The binder covers a surface of bacterial acylphosphatase made up of the edge of a helix, part of a β-sheet, neighbouring loops and the C-terminal tail. It is an antibody Fv, numbered sequentially along each chain.

Target sequence: MRCFVAGKVQGVWYRASAKKEAVRLGISGWARNLKDGRVEIFACGDVDKLDLFYAWIKKGPHLARVQEHSREDLPWQDYQGFDSF

Starting design: VH: QVQLVESGGGVVRPGRSLRLSCAASGFTSIFGSINWVRQAPGKGLEWVAYIFVPINEIYYRDSVKGRFTISRDDSKNTLYLQMNSLRTEDTAVYYCARESNLYGSPPESEYNEEVWGLGTTVTVSS VL: DIVMTQSPLSLSVTPGEPASISCRSSQSLLNIQGKSQLDWYLQKPGHSPQLLIYLASNRYSGVPDRFSGSGSGTEYTLKISRVEAEDVGVYYCMQSLEHPYTFGQGTKLEIK

Computed backbone of the complex, before any changes:
Amino acid sequence: MRCFVAGKVQGVWYRASAKKEAVRLGISGWARNLKDGRVEIFACGDVDKLDLFYAWIKKGPHLARVQEHSREDLPWQDYQGFDSF
Amino acid sequence: QVQLVESGGGVVRPGRSLRLSCAASGFTSIFGSINWVRQAPGKGLEWVAYIFVPINEIYYRDSVKGRFTISRDDSKNTLYLQMNSLRTEDTAVYYCARESNLYGSPPESEYNEEVWGLGTTVTVSS
Amino acid sequence: DIVMTQSPLSLSVTPGEPASISCRSSQSLLNIQGKSQLDWYLQKPGHSPQLLIYLASNRYSGVPDRFSGSGSGTEYTLKISRVEAEDVGVYYCMQSLEHPYTFGQGTKLEIK
């Protein structure tokens, strides 16, 4: 799963909160800030857990204001841990 | 703290090849967004190439596209810049640099720090 | 490619006095969030470049508050309120809106 979010999503603890949520759900992957102001999230895990994670991604932490979001499902890829770039 | 160390520079004739290394040290791997930037003697800075390591997202400046290739060895925590068909205009100090991801405001990340290596010198001359 | 134009290309300043460096881009550096993707770097003699200002106006960690950035769109300014001897070197603006990233020509700051 590859996701993008736009809005007030940088400088609001979004990537750190995404890492905490991913660890709680047993999801691996990464999140990075893009220079255009978006956050990109890559996630690997069980489909049920990915659906729960995407529900969180659409909201973000309480300081965030997610105005746009997107999800693209990808073929399975291995990744270890969850990194905040 | 993360440190970057470039190596592999030297003096070569036009048409030859060199491979530069960018090795990370400290407790963080060579992940994130890495740029190669060069500086010809007495000249300004010129961006050469970029990689976002986790997905091998790579861009090159047009003048090096097809001649320069980024690769990596994760077991050595090292990126490489393979430079083929070298020209005299490629003469420069080459830096590798990790972009900070502080856009907006800082939260905590080991990748919040902007890191530049000390550079390695490439001289291409007849 | 986005062309970055600095002025002046050379600056000679008495210690304690202000300095100002301009940077103009050939097109707007505003991203879709309305932020200017313009950074300022200092390269001290014999050293690699160091980040001073990101997103036009934000000081990087450890940068003294005598450095300030301003501007938006196509015109940007770096100001040093009181130049110190350690500020000598070459200052570059750089756009990071799109690849290839591009630098200005550089402005050499010297002490009189």
């Amino acid at each position: 799963m590859r996701c993008f979010v736009a809005g007030k999503v940088q400088g609001v603890w979004y990537r750190a909160s995404a890492k905490k949520e991913a660890v709680r759900l047993g999801i691996s992957g990464w999140a990075r800030n893009l220079k255009d102001g978006r956050v990109e999230i890559f996630a690997c895990g069980d489909v049920d857990k990915l659906d729960l994670f995407y529900a969180w991604i659409k909201k973000g932490p309480h300081l965030a204001r997610v105005q746009e979001h997107s999800r693209e499902d990808l073929p399975w890829q291995d990744y270890q841990g969850f990194d905040s770039f | 703290q993360v440190q970057l160390v470039e190596s592999g520079g030297g003096v070569v004739r036009p048409g030859r090849s060199l491979r530069l290394s960018c090795a990370a040290s400290g407790f963080t791997s060579i992940f994130g967004s890495i740029n190669w930037v060069r500086q010809a003697p007495g000249k300004g800075l010129e961006w050469v190439a970029y990689i976002f390591v986790p997905i091998n997202e790579i861009y090159y400046r047009d003048s090096v596209k097809g001649r320069f290739t980024i690769s990596r060895d994760d077991s050595k925590n090292t990126l490489y810049l393979q430079m083929n068909s070298l020209r005299t205009e490629d003469t420069a100090v080459y830096y590798c640099a990790r972009e900070s991801n502080l856009y907006g405001s800082p939260p905590e990340s080991e990748y919040n720090e902007e890191v530049w290596g000390l550079g390695t010198t490439v001289t291409v001359s007849s | 490619d986005i062309v970055m134009t600095q002025s002046p290309l050379s600056l000679s300043v008495t210690p304690g006095e202000p300095a100002s460096i301009s940077c103009r881009s050939s097109q707007s550096l505003l991203n879709i969030q309305g932020k200017s993707q313009l950074d300022w770097y200092l390269q001290k003699p014999g050293h690699s470049p160091q980040l001073l200002i990101y997103l036009a106006s934000n000081r990087y960690s450890g940068v003294p508050d005598r450095f300030s950035g301003s501007g938006s769109g196509t015109e940007y300014t770096l100001k040093i309120s009181r130049v110190e001897a350690e500020d000598v070197g070459v200052y570059y603006c750089m756009q990071s809106l799109e690849h290839p990233y591009t630098f200005g020509q550089g402005t050499k700051l010297e002490i009189k």

Nothing here is measured in a lab: the structures are computed, and each effect is judged by how a prediction model rates the interface. Each variant is built on, and compared with, the best design so far, called the baseline.

What does heavy-chain Tyr111→Phe do in CDR-H3, where the tyrosine rests against the target's Phe85? It is predicted to be neutral, so the baseline stays. Phenylalanine keeps that packing, which suggests the hydroxyl adds little.

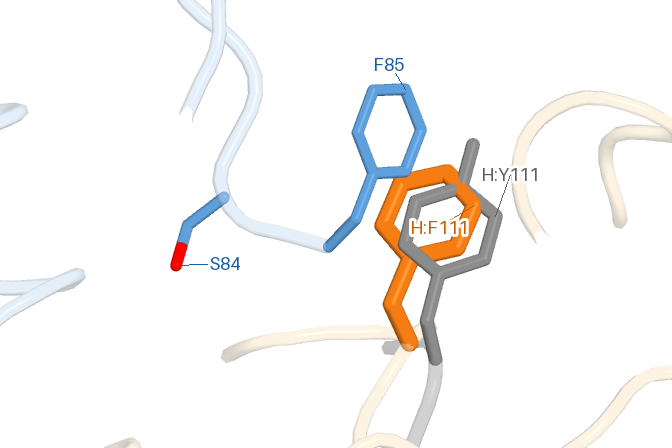
Heavy-chain Tyr111→Phe, with the old side chain in gray, the new one in orange, and target Ser84 and Phe85 in blue. Here and below, any dashes link polar atoms that lie close in one sampled model; only those that persist from model to model count as bonds in the text.

Heavy-chain Phe52, in CDR-H2, lies against target Trp30, Arg32 and Phe85. How does Phe52→Trp fare? It ranks about the same and is not kept. Tryptophan meets the same partners, so the site appears to accept a larger ring without rewarding it.

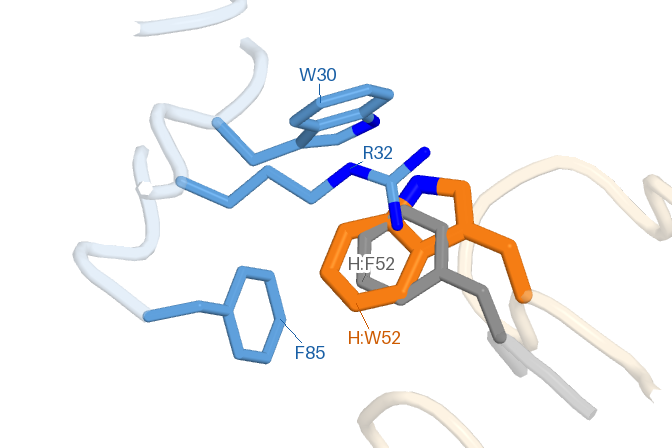
Heavy-chain Phe52→Trp beside target Trp30, Arg32 and Phe85.

What about heavy-chain Pro54→Trp, Asn101→Ile and Asn112→Trp together? In CDR-H2, Pro54 contacts target Trp30 and Phe85. In CDR-H3, Asn101 lies against target Phe85 and hydrogen-bonds to its backbone, while Asn112 grazes target Arg15. The variant ranks worse and is dropped. It yields no reliable pose, so crowding by the larger side chains is only a guess.

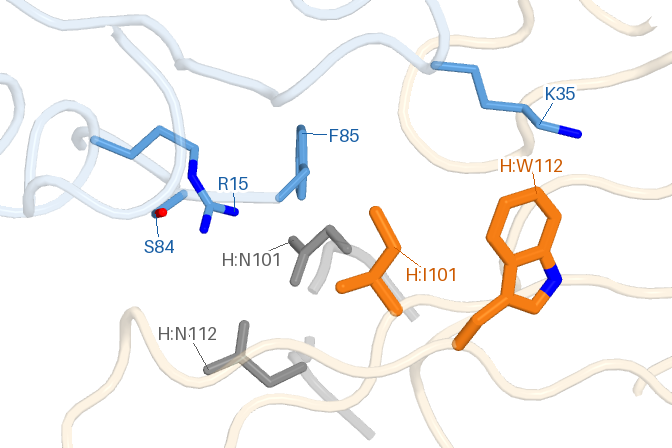
Heavy-chain Asn101→Ile and Asn112→Trp with target Arg15, Lys35, Ser84 and Phe85.

In CDR-H1, heavy-chain Phe31 only brushes target Phe85. What follows from Phe31→Trp? The ranking hardly moves, and the baseline stands. Tryptophan makes the same glancing contact, so its extra surface probably goes unused.

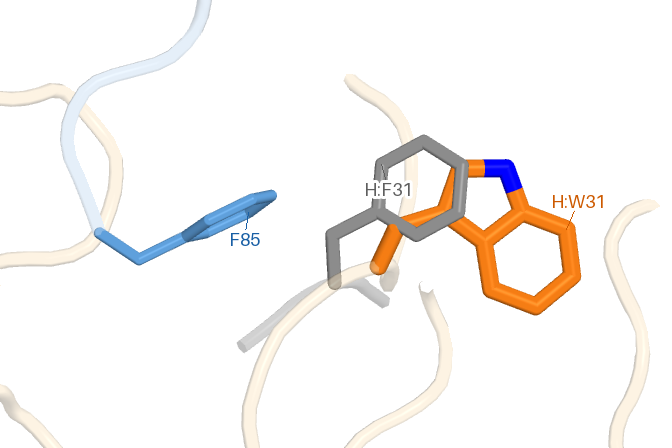
Heavy-chain Phe31→Trp near target Phe85.

How do heavy-chain Phe52→Ser and Asn101→Asp combine with light-chain Gln37→His? Both heavy-chain residues touch target Phe85, while Gln37, in CDR-L1, contacts target Lys35 and hydrogen-bonds to its backbone. The set is predicted to be deleterious and is discarded. The binder cannot be placed with confidence; lost aromatic packing is a plausible cause, but no substitution is isolated.

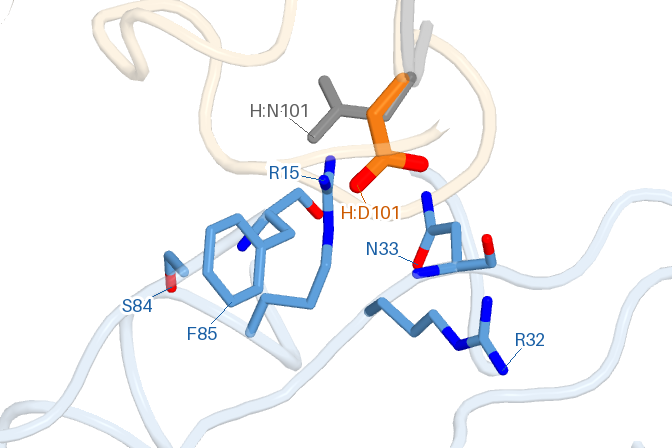
Heavy-chain Asn101→Asp, laid onto the baseline's pose, with target Arg15, Arg32, Asn33, Ser84 and Phe85.

What happens with heavy-chain Ser33→Phe, Ile55→Tyr and Ser105→Ala, one in each heavy-chain CDR? Ser33 has no consistent partner, Ile55 leans on target Trp30, and Ser105 skims target Gly11. This variant ranks worse and is set aside. Its pose is uncertain, so the contacts offer no explanation.

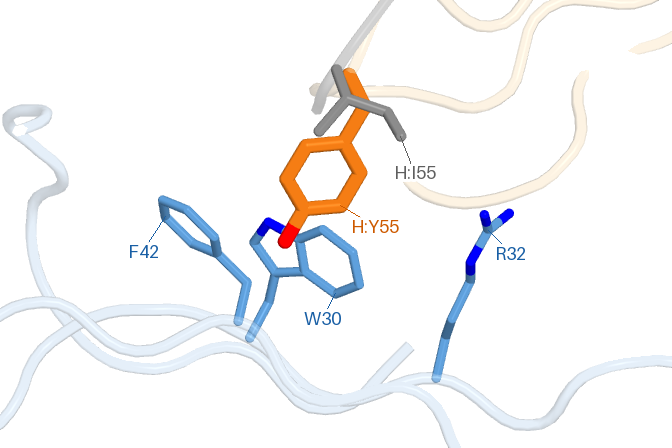
Heavy-chain Ile55→Tyr, laid onto the baseline's pose, with target Trp30, Arg32 and Phe42.

How does CDR-H3 respond to heavy-chain Asn101→Pro, Pro107→Arg and Ser109→Arg? Asn101 and Ser109 hydrogen-bond to the backbone of target Phe85 and Ser84 respectively, and Pro107 just reaches target Trp13. The predicted effect is neutral, leaving the baseline unchanged. Pro101 still meets target Phe85 and forms a backbone hydrogen bond to target Arg15, and Arg107 lies along target Trp13. Heavy-chain Arg109 finds no lasting partner and Tyr111 loses its packing, so gains and losses may cancel.

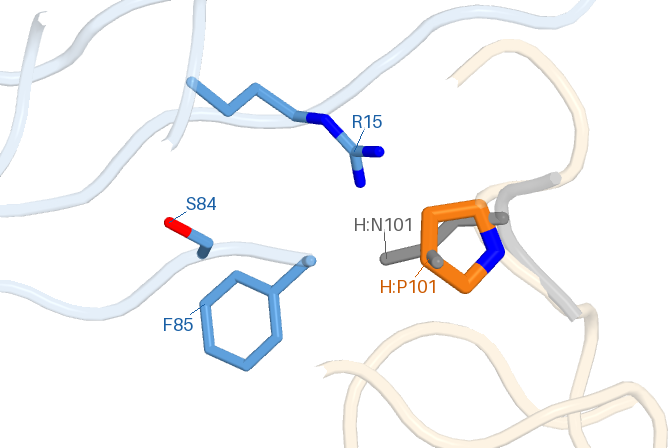
Heavy-chain Asn101→Pro with target Arg15, Ser84 and Phe85.

Where do heavy-chain Ser33→Asp, Glu108→Gln and Tyr111→Trp lead? Ser33 makes no regular contact, Glu108 in CDR-H3 sits against target Trp13 and Ala16, and Tyr111 meets target Phe85. Together they are predicted to be deleterious, and none is kept. With no dependable pose, the cause remains open.

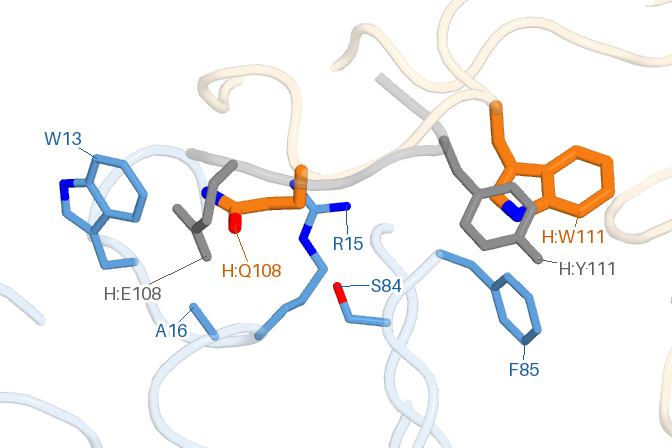
Heavy-chain Glu108→Gln and Tyr111→Trp with target Trp13, Arg15, Ala16, Ser84 and Phe85.

What is the effect of heavy-chain Phe52→Arg, at the position touching target Trp30, Arg32 and Phe85? It ranks worse, so phenylalanine stays. No trustworthy pose emerges, but arginine probably replaces the ring's packing poorly and brings a positive charge close to target Arg32.

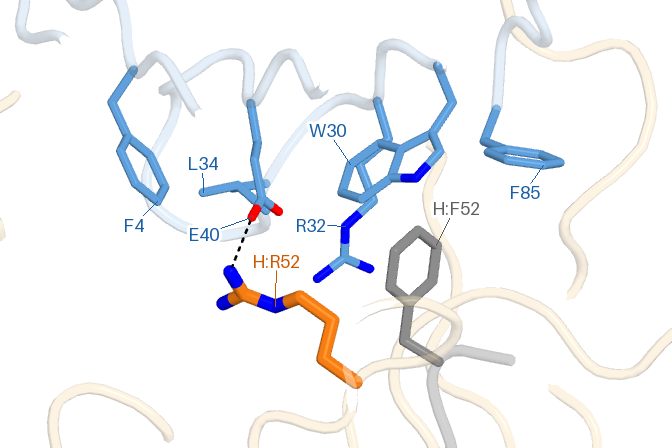
Heavy-chain Phe52→Arg among target residues including Trp30, Arg32 and Phe85.

And heavy-chain Phe31→Lys, where the ring lightly touches target Phe85? This is predicted to be beneficial and becomes the baseline. Lysine forms a salt bridge with target Asp83 and packs against target Phe85. Its charged tip and flexible hydrocarbon stem seem to suit this spot better than either aromatic ring.

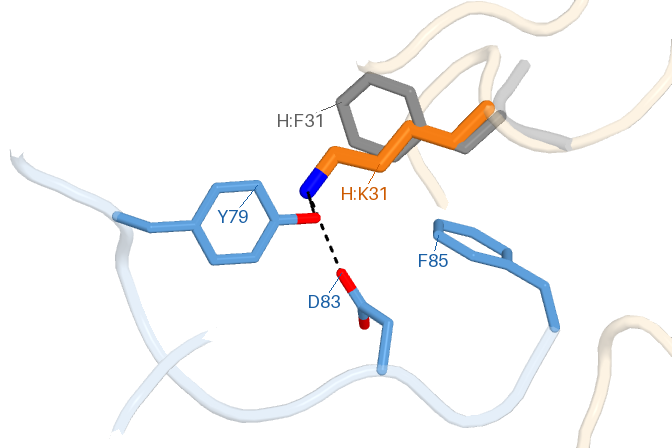
Heavy-chain Phe31→Lys with target Tyr79, Asp83 and Phe85.

What comes of heavy-chain Asn112→Asp with light-chain Gln37→Trp and Ser96→Asn? In this baseline, Asn112 has no stable contact, Gln37 rests on target Lys35, and Ser96 in CDR-L3 grazes the same lysine. The variant ranks better, and all three substitutions carry forward. Heavy-chain Asp112 forms a salt bridge with target Arg15. Light-chain Trp37 packs against target Lys35, which also gains a backbone hydrogen bond with light-chain Asn96 and a hydrogen bond with light-chain Tyr101. A snugger setting for the lysine may help, though no single substitution can take the credit.

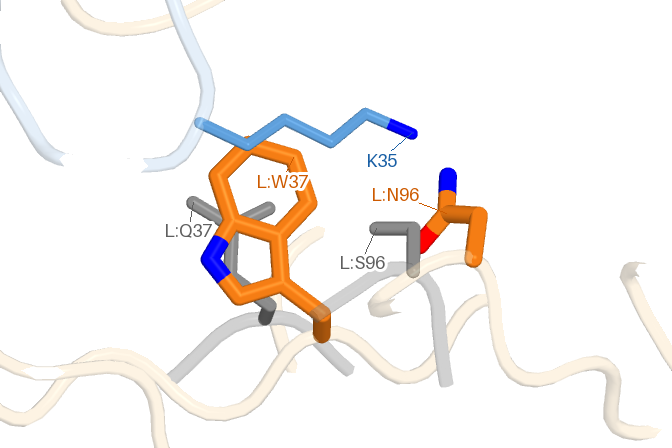
Light-chain Gln37→Trp and Ser96→Asn around target Lys35.

With heavy-chain Asp112 now paired to target Arg15, what does Asp112→Tyr do? It is predicted to be neutral, and aspartate remains. Tyrosine makes no lasting contact, while heavy-chain Glu110 gains a salt bridge with target Lys19. Either the original pair contributes little or shifts elsewhere in CDR-H3 compensate.

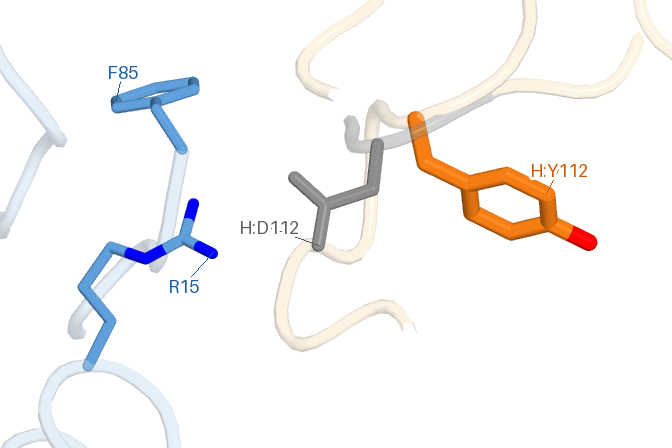
Heavy-chain Asp112→Tyr with target Arg15 and Phe85.

How does heavy-chain Phe52→Tyr fare alongside light-chain Asn31→Gly and Tyr101→Pro? Phe52 contacts target Trp30, Arg32 and Phe85. Asn31 in CDR-L1 hydrogen-bonds to the backbone of target Lys35, and Tyr101 in CDR-L3 also bonds to that lysine. The variant ranks far worse and is rejected. Its placement is unresolved, but glycine and proline remove side-chain hydrogen-bonding groups and could reshape both loops. The added hydroxyl at heavy-chain position 52 may also contribute.

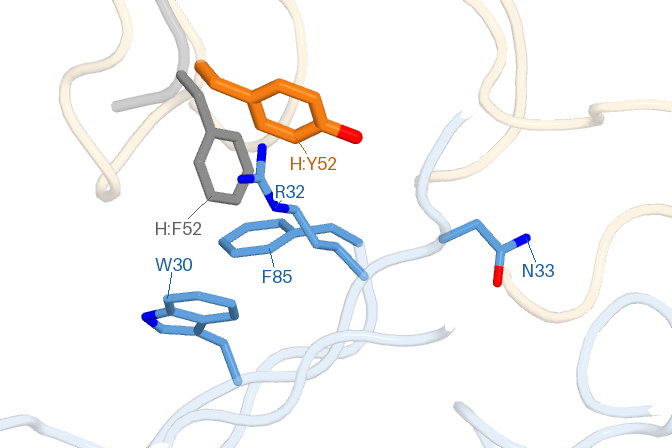
Heavy-chain Phe52→Tyr with target Trp30, Arg32, Asn33 and Phe85.

Heavy-chain Tyr50, in CDR-H2, sits at the fringe of target Arg32. What does Tyr50→Trp change? The variant ranks about level with the baseline and is not adopted. Tryptophan stays just as peripheral, which probably explains the result.

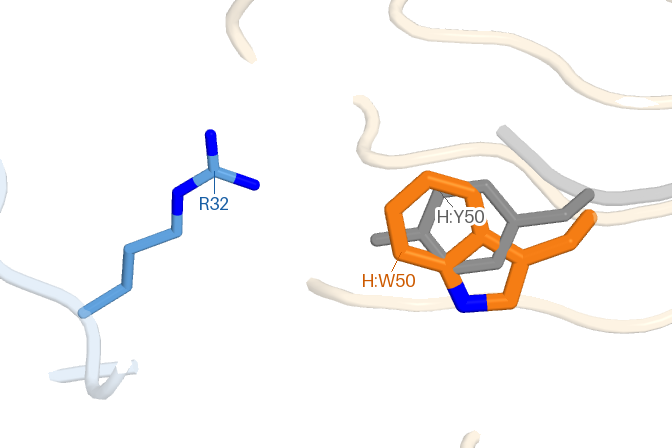
Heavy-chain Tyr50→Trp near target Arg32.

What of heavy-chain Gly32→Val, at a CDR-H1 position in faint contact with target Phe85? It is predicted to be strongly deleterious, so glycine stays. Valine does pack against target Phe85, but heavy-chain Pro106 loses its contact with target Trp13, and heavy-chain Glu108 loses its packing and hydrogen bond with target Ala16. The branched side chain may displace CDR-H3, making a local gain costly elsewhere.

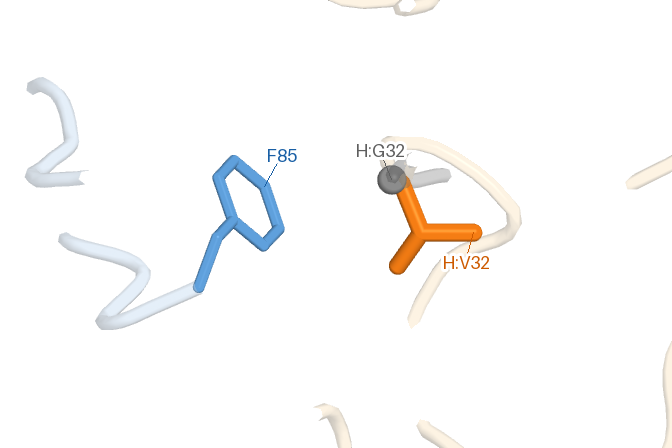
Heavy-chain Gly32→Val beside target Phe85.

Heavy-chain Tyr103, in CDR-H3, lies across target Gln10 and Asn33. How does Tyr103→Asp turn out? It ranks better and becomes the baseline. Aspartate forms a salt bridge with target Arg15 and hydrogen-bonds to target Asn33 and the backbone of target Gly11. Heavy-chain Asn101 and light-chain Gln33 gain hydrogen bonds too, while the losses include heavy-chain Asp112's salt bridge. A small acid appears to fit this polar site better than a ring, taking over as the arginine's charged partner.

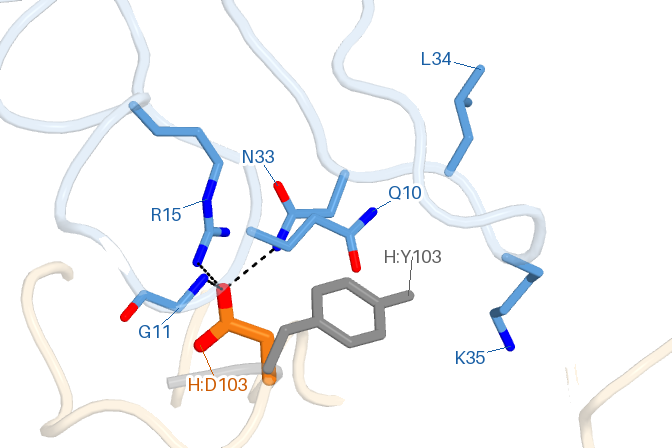
Heavy-chain Tyr103→Asp with target residues including Gln10, Gly11, Arg15 and Asn33.

The best design overall carries heavy-chain Phe31→Lys, Tyr103→Asp and Asn112→Asp, plus light-chain Gln37→Trp and Ser96→Asn. It ranks far better than the start, and its interface is predicted with moderate confidence.

Final design: VH: QVQLVESGGGVVRPGRSLRLSCAASGFTSIKGSINWVRQAPGKGLEWVAYIFVPINEIYYRDSVKGRFTISRDDSKNTLYLQMNSLRTEDTAVYYCARESNLDGSPPESEYDEEVWGLGTTVTVSS VL: DIVMTQSPLSLSVTPGEPASISCRSSQSLLNIQGKSWLDWYLQKPGHSPQLLIYLASNRYSGVPDRFSGSGSGTEYTLKISRVEAEDVGVYYCMQNLEHPYTFGQGTKLEIK

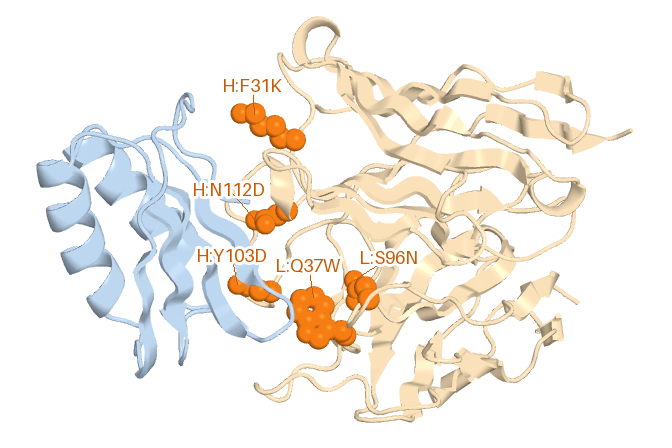
The whole final complex, with the target in pale blue, the binder in pale orange, and side chains that differ from the start as orange spheres.

Against this target, the predictions favor an aromatic contact surrounded by matched charges. Heavy-chain position 52 suits phenylalanine or tryptophan against target Trp30, Arg32 and Phe85, with heavy-chain Pro54 alongside. Lysine at heavy-chain position 31 complements target Asp83, and aspartate at heavy-chain position 103 complements target Arg15, each supported by a single substitution. Heavy-chain Glu57 and Glu99 pair with target Arg32 and Lys35 in the model, though neither is varied. Target Lys35 also appears to favor packing and hydrogen-bond partners, supplied jointly by light-chain Asn31, Trp37, Asn96 and Tyr101.

The predictions argue against arginine at heavy-chain position 52, valine in place of heavy-chain Gly32 and, less certainly, removing the light-chain hydrogen bonds to target Lys35. Simply enlarging a ring to tryptophan at heavy-chain position 31, 50 or 52 brings no predicted gain.